Interviewer: The target is a cupin domain-containing protein from Ruegeria haliotis: MKQPQKLNPNGPAGALESITVVDPATVTDGKAVETGASYMGDDGDSLLVGIWDCTPYAEVFMAEAEGYPADEFCQVLQGSVTLTAADGTAQTFSAGDSYVLNKGWCGEFRVNEPFRKYYVMAA

The starting nanobody, numbered sequentially, is: QVQLVESGGGLVQAGGSLRLSCAASGRTYYILITGWFRQAPGKERESVAAIGRRGSTTHYADSVKGRFTISRDNSKNTVYLQMNSLKPEDTAVYYCAAAFFFGSLSESNYDYWGQGTQVTVSS

The two are predicted to dock like this:
Amino acid sequence: MKQPQKLNPNGPAGALESITVVDPATVTDGKAVETGASYMGDDGDSLLVGIWDCTPYAEVFMAEAEGYPADEFCQVLQGSVTLTAADGTAQTFSAGDSYVLNKGWCGEFRVNEPFRKYYVMAA
Amino acid sequence: QVQLVESGGGLVQAGGSLRLSCAASGRTYYILITGWFRQAPGKERESVAAIGRRGSTTHYADSVKGRFTISRDNSKNTVYLQMNSLKPEDTAVYYCAAAFFFGSLSESNYDYWGQGTQVTVSS
């Protein structure tokens, strides 16, 4: 049985590990250098919960690739991201903001500055 | 945004062995479960084996337990199915499938599917 885990915004023991979430084929600007930590996401877990930290870059989620892959809740810890829908409508979320992004969303995901978030992904 | 490619199928005599591979590419970090399914002619597709994201949890159909072993190599984004002591009733098209979220092991919970690889076991 898992015990309650405190989420540390700087990662377990104050450190994050190198990870690869971003598909380079979708990147349109910059280079995503990613670190993170996983708090939930093992077998039998109903959620993915963790930290994602990334350098400035942009990528596009296209309808041909079925858009964003999952429903996701995010809490921004550092920096900012701009989500620009296909119709050109843009929203920027900065440290202290929370947002949701739904499966199938199409548009640009642009990390404006060194960025960190808590995330929760569910079916 | 996730592609799965199976390999390693073929013709083998009863009692023999084959090793199937499922190579994943694209946005693979959030895949929680990868499984093998098979479909014999005129039959419904059935679950054979499944493995969790970290490789610590496995599930097998009763008909293959003790003969088949599922494993993974995360450095290659590849899941393997070692099939030993093969029987003519193991003849089928074998499919690799993956899901972002852990749910039931039924095929309706898998988001991504390979094209399949034929396994034929002759007596």

Designer: Every structure and outcome here comes from computation, and none from an experiment.

Interviewer: What do the binder mutations Y30H and F102L do to complex formation?

Designer: It is predicted to be strongly disfavoured. The binder's Tyr30, in CDR1, rests on a hydrophobic patch of target Val21, Leu48, Tyr119 and Met121, while its Phe102, in CDR3, lies against target Gly44. The candidate cannot be placed reliably. Smaller, more polar histidine may suit that patch poorly, though either mutation could be responsible.

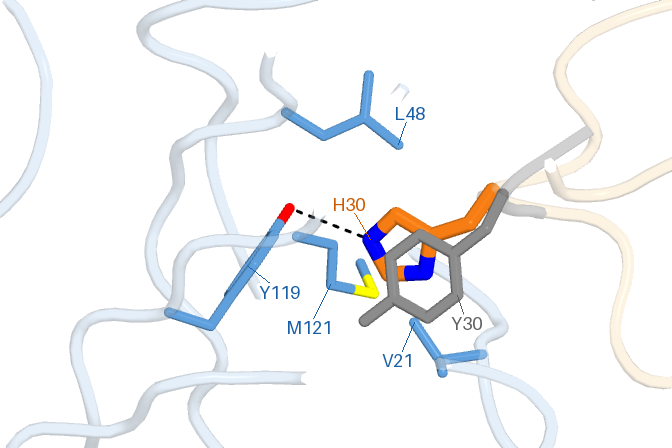
Y30H beside target Val21, Leu48, Tyr119 and Met121, with the old side chain gray, the new one orange and target residues blue. Only one of the repeated predictions is pictured each time, with dashes for its possible hydrogen bonds; the text follows the consensus of the predictions, so the two can differ.

Interviewer: Are R27W and F101L harmful or helpful to the complex?

Designer: Harmful, in the prediction. Binder Arg27, in CDR1, forms a salt bridge with target Glu59 and leans on Phe61 and Pro69. Tryptophan touches target Val21 and Pro69 but offers no charge. In CDR3, Phe101 covers target Ala70, Met121, Ala122 and Ala123, whereas leucine reaches only Ala122 and Ala123. Both losses may contribute.

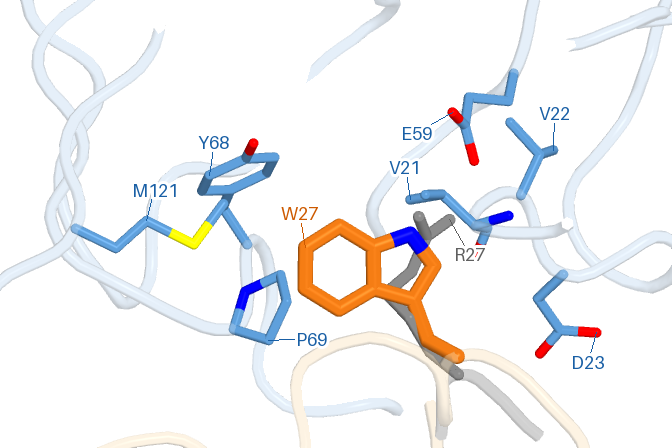
R27W among target residues including Val21, Glu59 and Pro69.

Interviewer: Is binding lost with Y30H and F102Y?

Designer: Yes, predicted binding declines sharply, and no dependable arrangement emerges. Tyrosine preserves the ring that meets target Gly44, so suspicion grows that histidine is a poor match for the hydrophobic patch, although Y30H is not isolated.

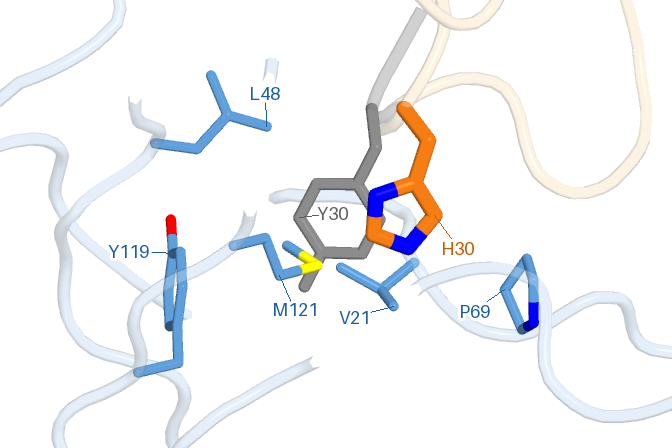
Y30H with target Val21, Leu48, Pro69, Tyr119 and Met121.

Interviewer: How do R27K and S56N affect complex formation?

Designer: It is predicted to be heavily disfavoured. Binder Ser56, in CDR2, only grazes target Asp43, and the candidate's own contacts are uncertain. Lysine keeps the positive charge, but may not reproduce arginine's reach to target Glu59 or its flat surface against Phe61. The asparagine could also be at fault.

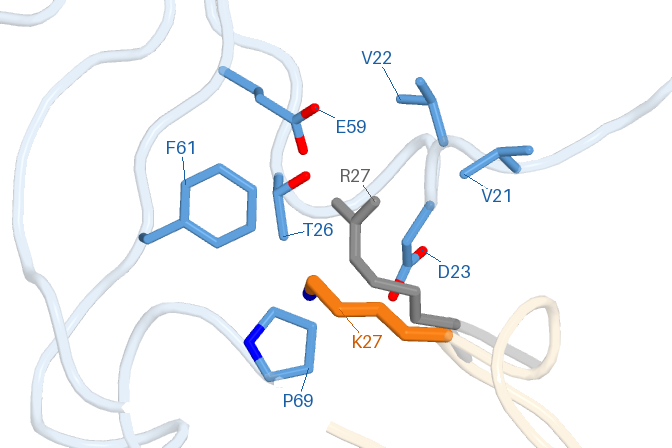
R27K laid onto the parent's pose, near target Glu59, Phe61 and Pro69.

Interviewer: Do Y30F and L32R harm or help?

Designer: They are predicted to help, and both enter the parent sequence. Binder Phe30 covers the same patch as tyrosine, suggesting the hydroxyl is dispensable. Nearby in CDR1, Leu32 touches target Gly41 and Leu48. Arginine keeps the Leu48 contact and hydrogen-bonds to the Gly41 backbone, plausibly a good use of its greasy stem and polar tip. CDR3 adjusts too, with Phe100 gaining target Met121, and Phe101 trading target Ala70 for Leu47 and Leu48.

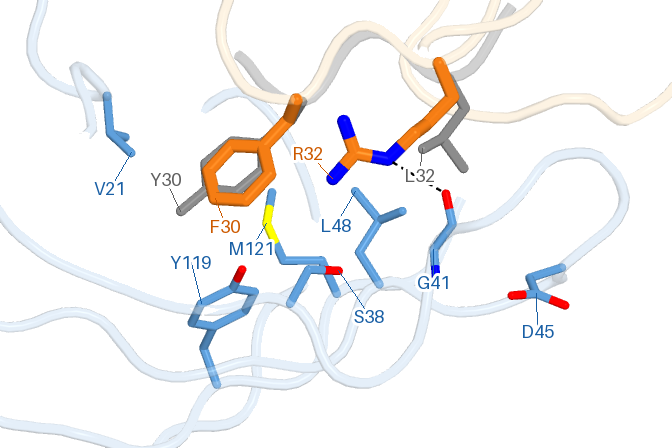
Y30F and L32R with target residues including Val21, Gly41, Leu48 and Met121.

Interviewer: Is binding lost with R27Y and F101G?

Designer: Yes, it is expected to fall steeply. Tyrosine removes the charge facing target Glu59, and glycine removes a ring that now spans target Ser46 to Leu48 and Met121 to Ala123. With no trustworthy model of this complex, those costs cannot be separated.

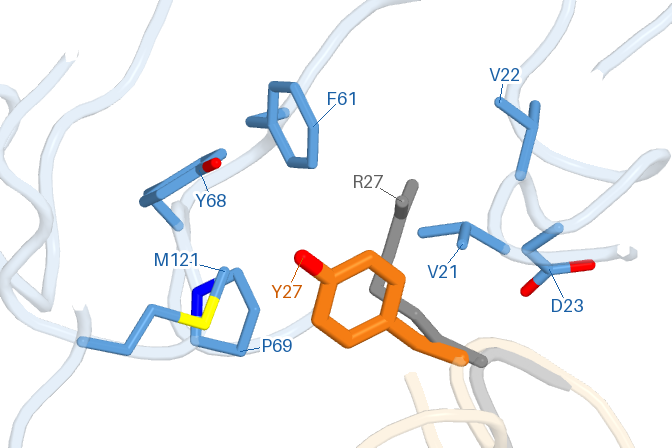
R27Y near target Asp23, Phe61, Tyr68 and Pro69.

Interviewer: What is the outlook for complex formation with T57H and F101V?

Designer: It is predicted to be favoured, so both mutations carry forward. In CDR2, Thr57 touches and hydrogen-bonds to target Asp43. Histidine also lies against it, with a backbone hydrogen bond. Binder Val101 keeps only target Ala123 from phenylalanine's broad footprint. Meanwhile, binder Arg32 gains contact with target Ala123, and binder Arg53 and Arg54 gain hydrogen bonds to target Asp43 and Ser38, respectively. A large ring at 101 appears unnecessary here, perhaps because neighbouring loops settle better.

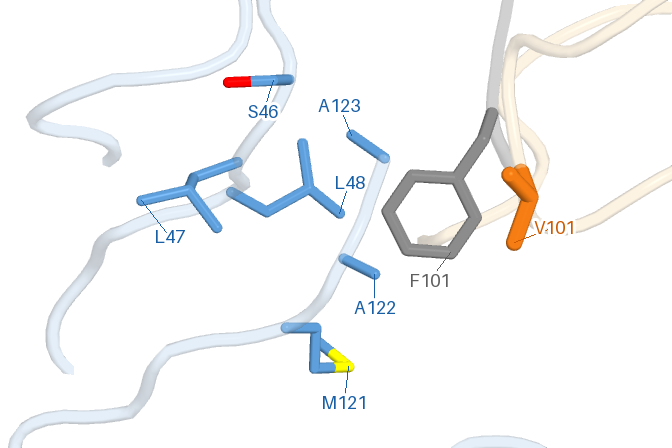
F101V with target Ser46 to Leu48 and Met121 to Ala123.

Interviewer: Are G26P and S56N helpful or harmful?

Designer: Very harmful, by the prediction. Binder Gly26, in CDR1, merely brushes target Asp23, but binder Ser56 now hydrogen-bonds to target Asp43 through both backbone and side chain. The candidate has no reliable placement. Proline may restrict a backbone that needs glycine's freedom, and asparagine may fit poorly where serine's short hydroxyl sits.

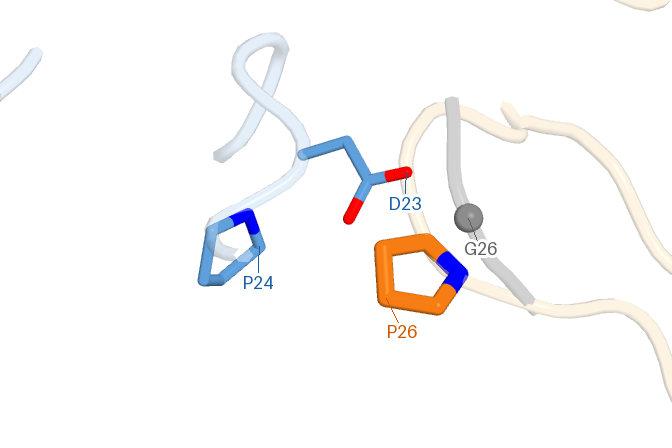
G26P laid onto the parent's pose, beside target Asp23 and Pro24.

Interviewer: Do G26A and F100L cost any binding?

Designer: Yes, modelled binding drops greatly, leaving the new contacts unclear. Even alanine limits the turns available to glycine, and leucine removes the binder ring resting on target Pro69. Aromatic faces often pair well with proline, so either change might matter.

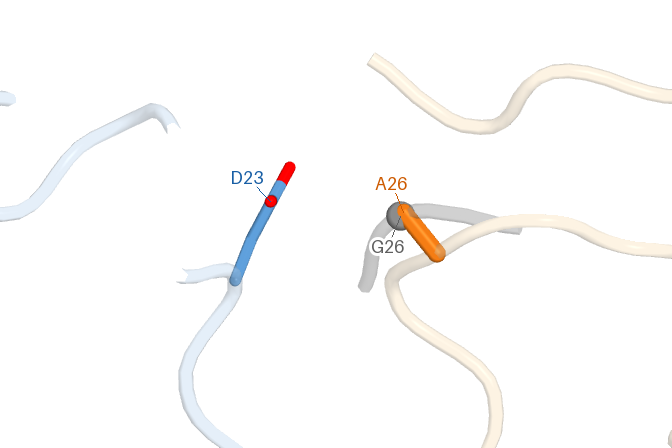
G26A laid onto the parent's pose, next to target Asp23.

Interviewer: How does complex formation respond to R27A and F100W?

Designer: It is predicted to be strongly disfavoured. Binder Ala27 only skims target Thr20 to Asp23, giving up arginine's salt bridge to Glu59, hydrogen bond to Thr26, and contact with Phe61 and Pro69. Binder Trp100 keeps target Pro69 and adds Ala70. The losses at 27 look the likelier cause, though tryptophan's bulk could contribute.

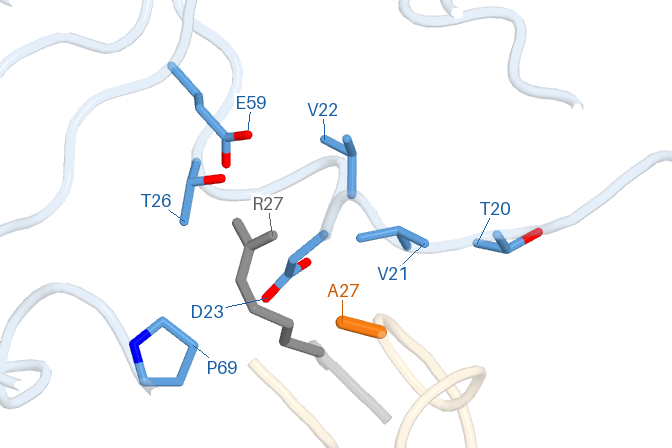
R27A with target Thr20 to Asp23, Thr26, Glu59 and Pro69.

Interviewer: Do R53K and F102G harm or help the complex?

Designer: They help, according to the prediction, and join the parent sequence. In CDR2, Lys53 keeps arginine's hydrogen bond to target Asp43, which uses the binder's backbone and so can survive a side-chain swap. Binder Gly102 gives up phenylalanine's contact with target Asp43 and Gly44 and scarcely reaches Ala123. These contacts do not explain the gain.

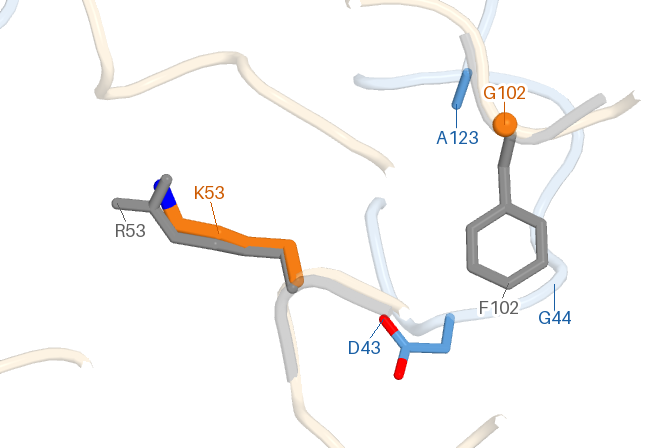
F102G and R53K with target Asp43, Gly44 and Ala123.

Interviewer: Is binding lost with G52A and R54E?

Designer: Yes, a large decline is predicted. In CDR2, Gly52 hardly meets target Asp43, but Arg54 hydrogen-bonds to target Ser38, Gly41 and Asp43 and lies along Asp42. The candidate finds no convincing fit. Glutamate is probably unwelcome beside this acidic loop, and alanine might also crowd the binder's turn.

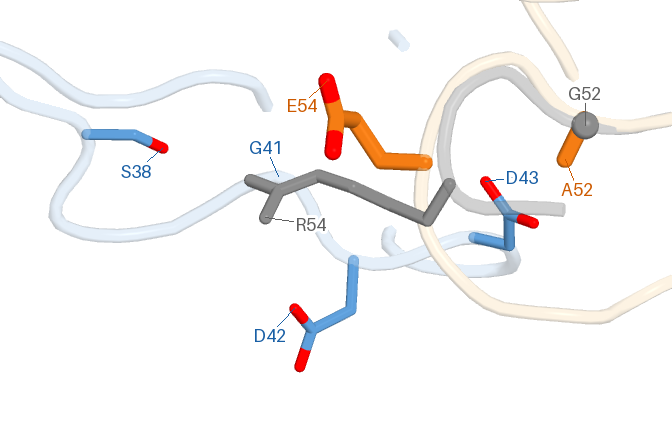
R54E and G52A laid onto the parent's pose, with target Ser38, Gly41, Asp42 and Asp43.

Interviewer: What happens to complex formation when R54E comes with G26A?

Designer: It is predicted to be far less favourable. The binder shifts, and its Glu54 hydrogen-bonds to target Ser38 and Met40 but sits near the like charge of Asp42. Binder Ala26 now presses against target Asp23, and binder Arg27 gains backbone bonds to target Thr20 and Val21. However, binder Tyr29, Phe30 and Arg32 lose their respective interactions with target Ile19, Tyr119 and Gly41. The new contacts apparently cannot offset repulsion and a displaced CDR1.

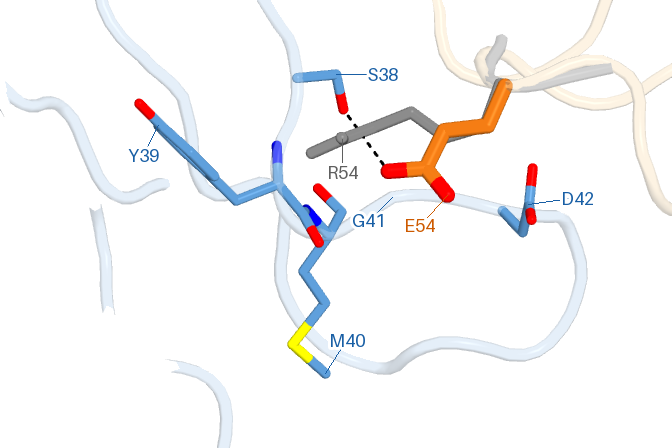
R54E with the parent binder laid onto the new pose, beside target Ser38 to Asp42.

Interviewer: Are R27L and F100A harmful or helpful?

Designer: Markedly harmful, in the prediction, with no clear docking arrangement. Leucine cannot replace the salt bridge to target Glu59, and alanine offers target Pro69 much less surface than phenylalanine does. Either loss could account for the result.

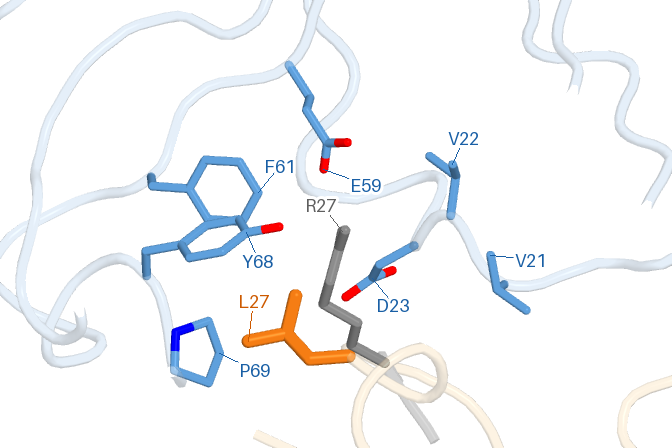
R27L near target Glu59, Phe61, Tyr68 and Pro69.

Interviewer: Is any binding lost with R27N and F30N?

Designer: Yes, computed binding falls sharply, and the binder's position is unresolved. Asparagine is short, neutral and polar. It probably replaces neither arginine's charge opposite target Glu59 nor phenylalanine's cover over the hydrophobic patch.

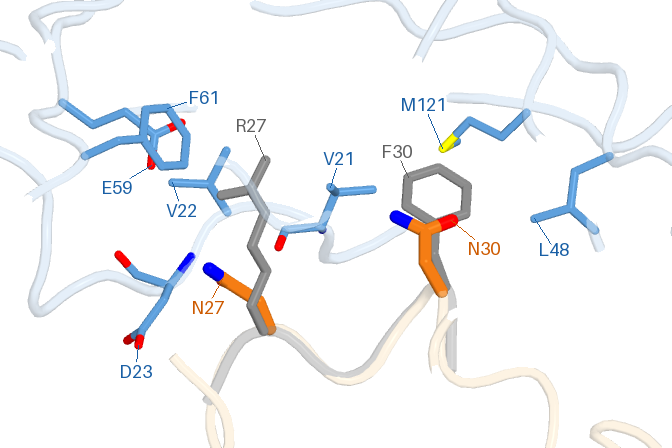
F30N and R27N laid onto the parent's pose, with target Val21, Leu48, Glu59, Phe61 and Met121.

Interviewer: What do R27Y and K53H mean for complex formation?

Designer: It is predicted to be strongly disfavoured. Binder Tyr27 touches target Asp23, Phe61 and Pro69 and hydrogen-bonds to Thr26 and Glu59, but the salt bridge is gone. Binder His53 loses the backbone bond to target Asp43 and only grazes Gly41 and Asp42, while binder Arg54 loses its bonds to target Ser38 and Gly41. Despite some new contacts elsewhere, the missing charge and loosened CDR2 may dominate.

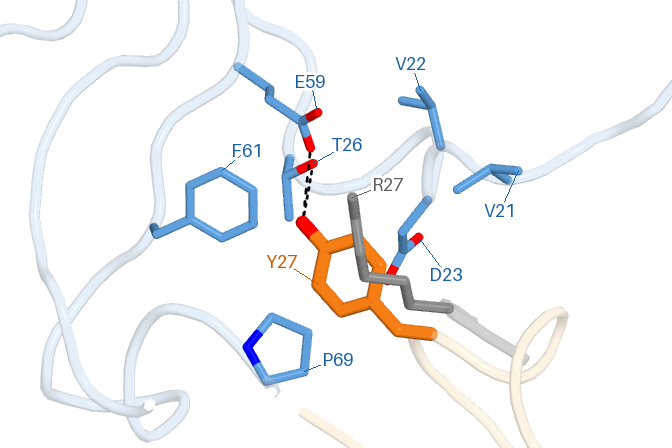
R27Y with target Asp23, Thr26, Glu59, Phe61 and Pro69.

Interviewer: Which design comes out best overall?

Designer: The one carrying Y30F, L32R, R53K, T57H, F101V and F102G. It has a confidently modelled interface and is predicted to bind far better than the start: QVQLVESGGGLVQAGGSLRLSCAASGRTYFIRITGWFRQAPGKERESVAAIGKRGSHTHYADSVKGRFTISRDNSKNTVYLQMNSLKPEDTAVYYCAAAFVGGSLSESNYDYWGQGTQVTVSS

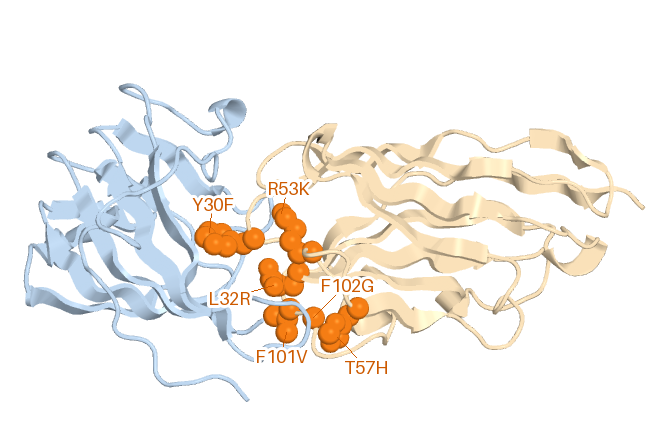
The whole final complex, with the target pale blue, the binder pale orange and side chains that differ from the start as orange spheres.

Interviewer: What does this target want from a binder?

Designer: In CDR1, the predictions favour Arg27 against target Glu59 and Phe61, a phenyl ring at 30 on the target's hydrophobic patch, and Arg32 linking target Gly41 and Leu48. In CDR2, they favour a backbone that wraps target Asp43, supported by binder Ser56 and His57, with binder Arg54 beside the acidic loop. In CDR3, they favour Phe100 on target Pro69, while 101 and 102 can be small. Binder Gln1, Tyr29 and Asp111 also meet target Gly67, Ile19 and Lys103, respectively, but no candidate varies them.

The predictions argue against replacing binder Arg27, Gly26 or Phe100, or placing histidine or asparagine at 30, an acid at 54 or asparagine at 56. Because the mutations come in pairs, each single-position preference remains an inference.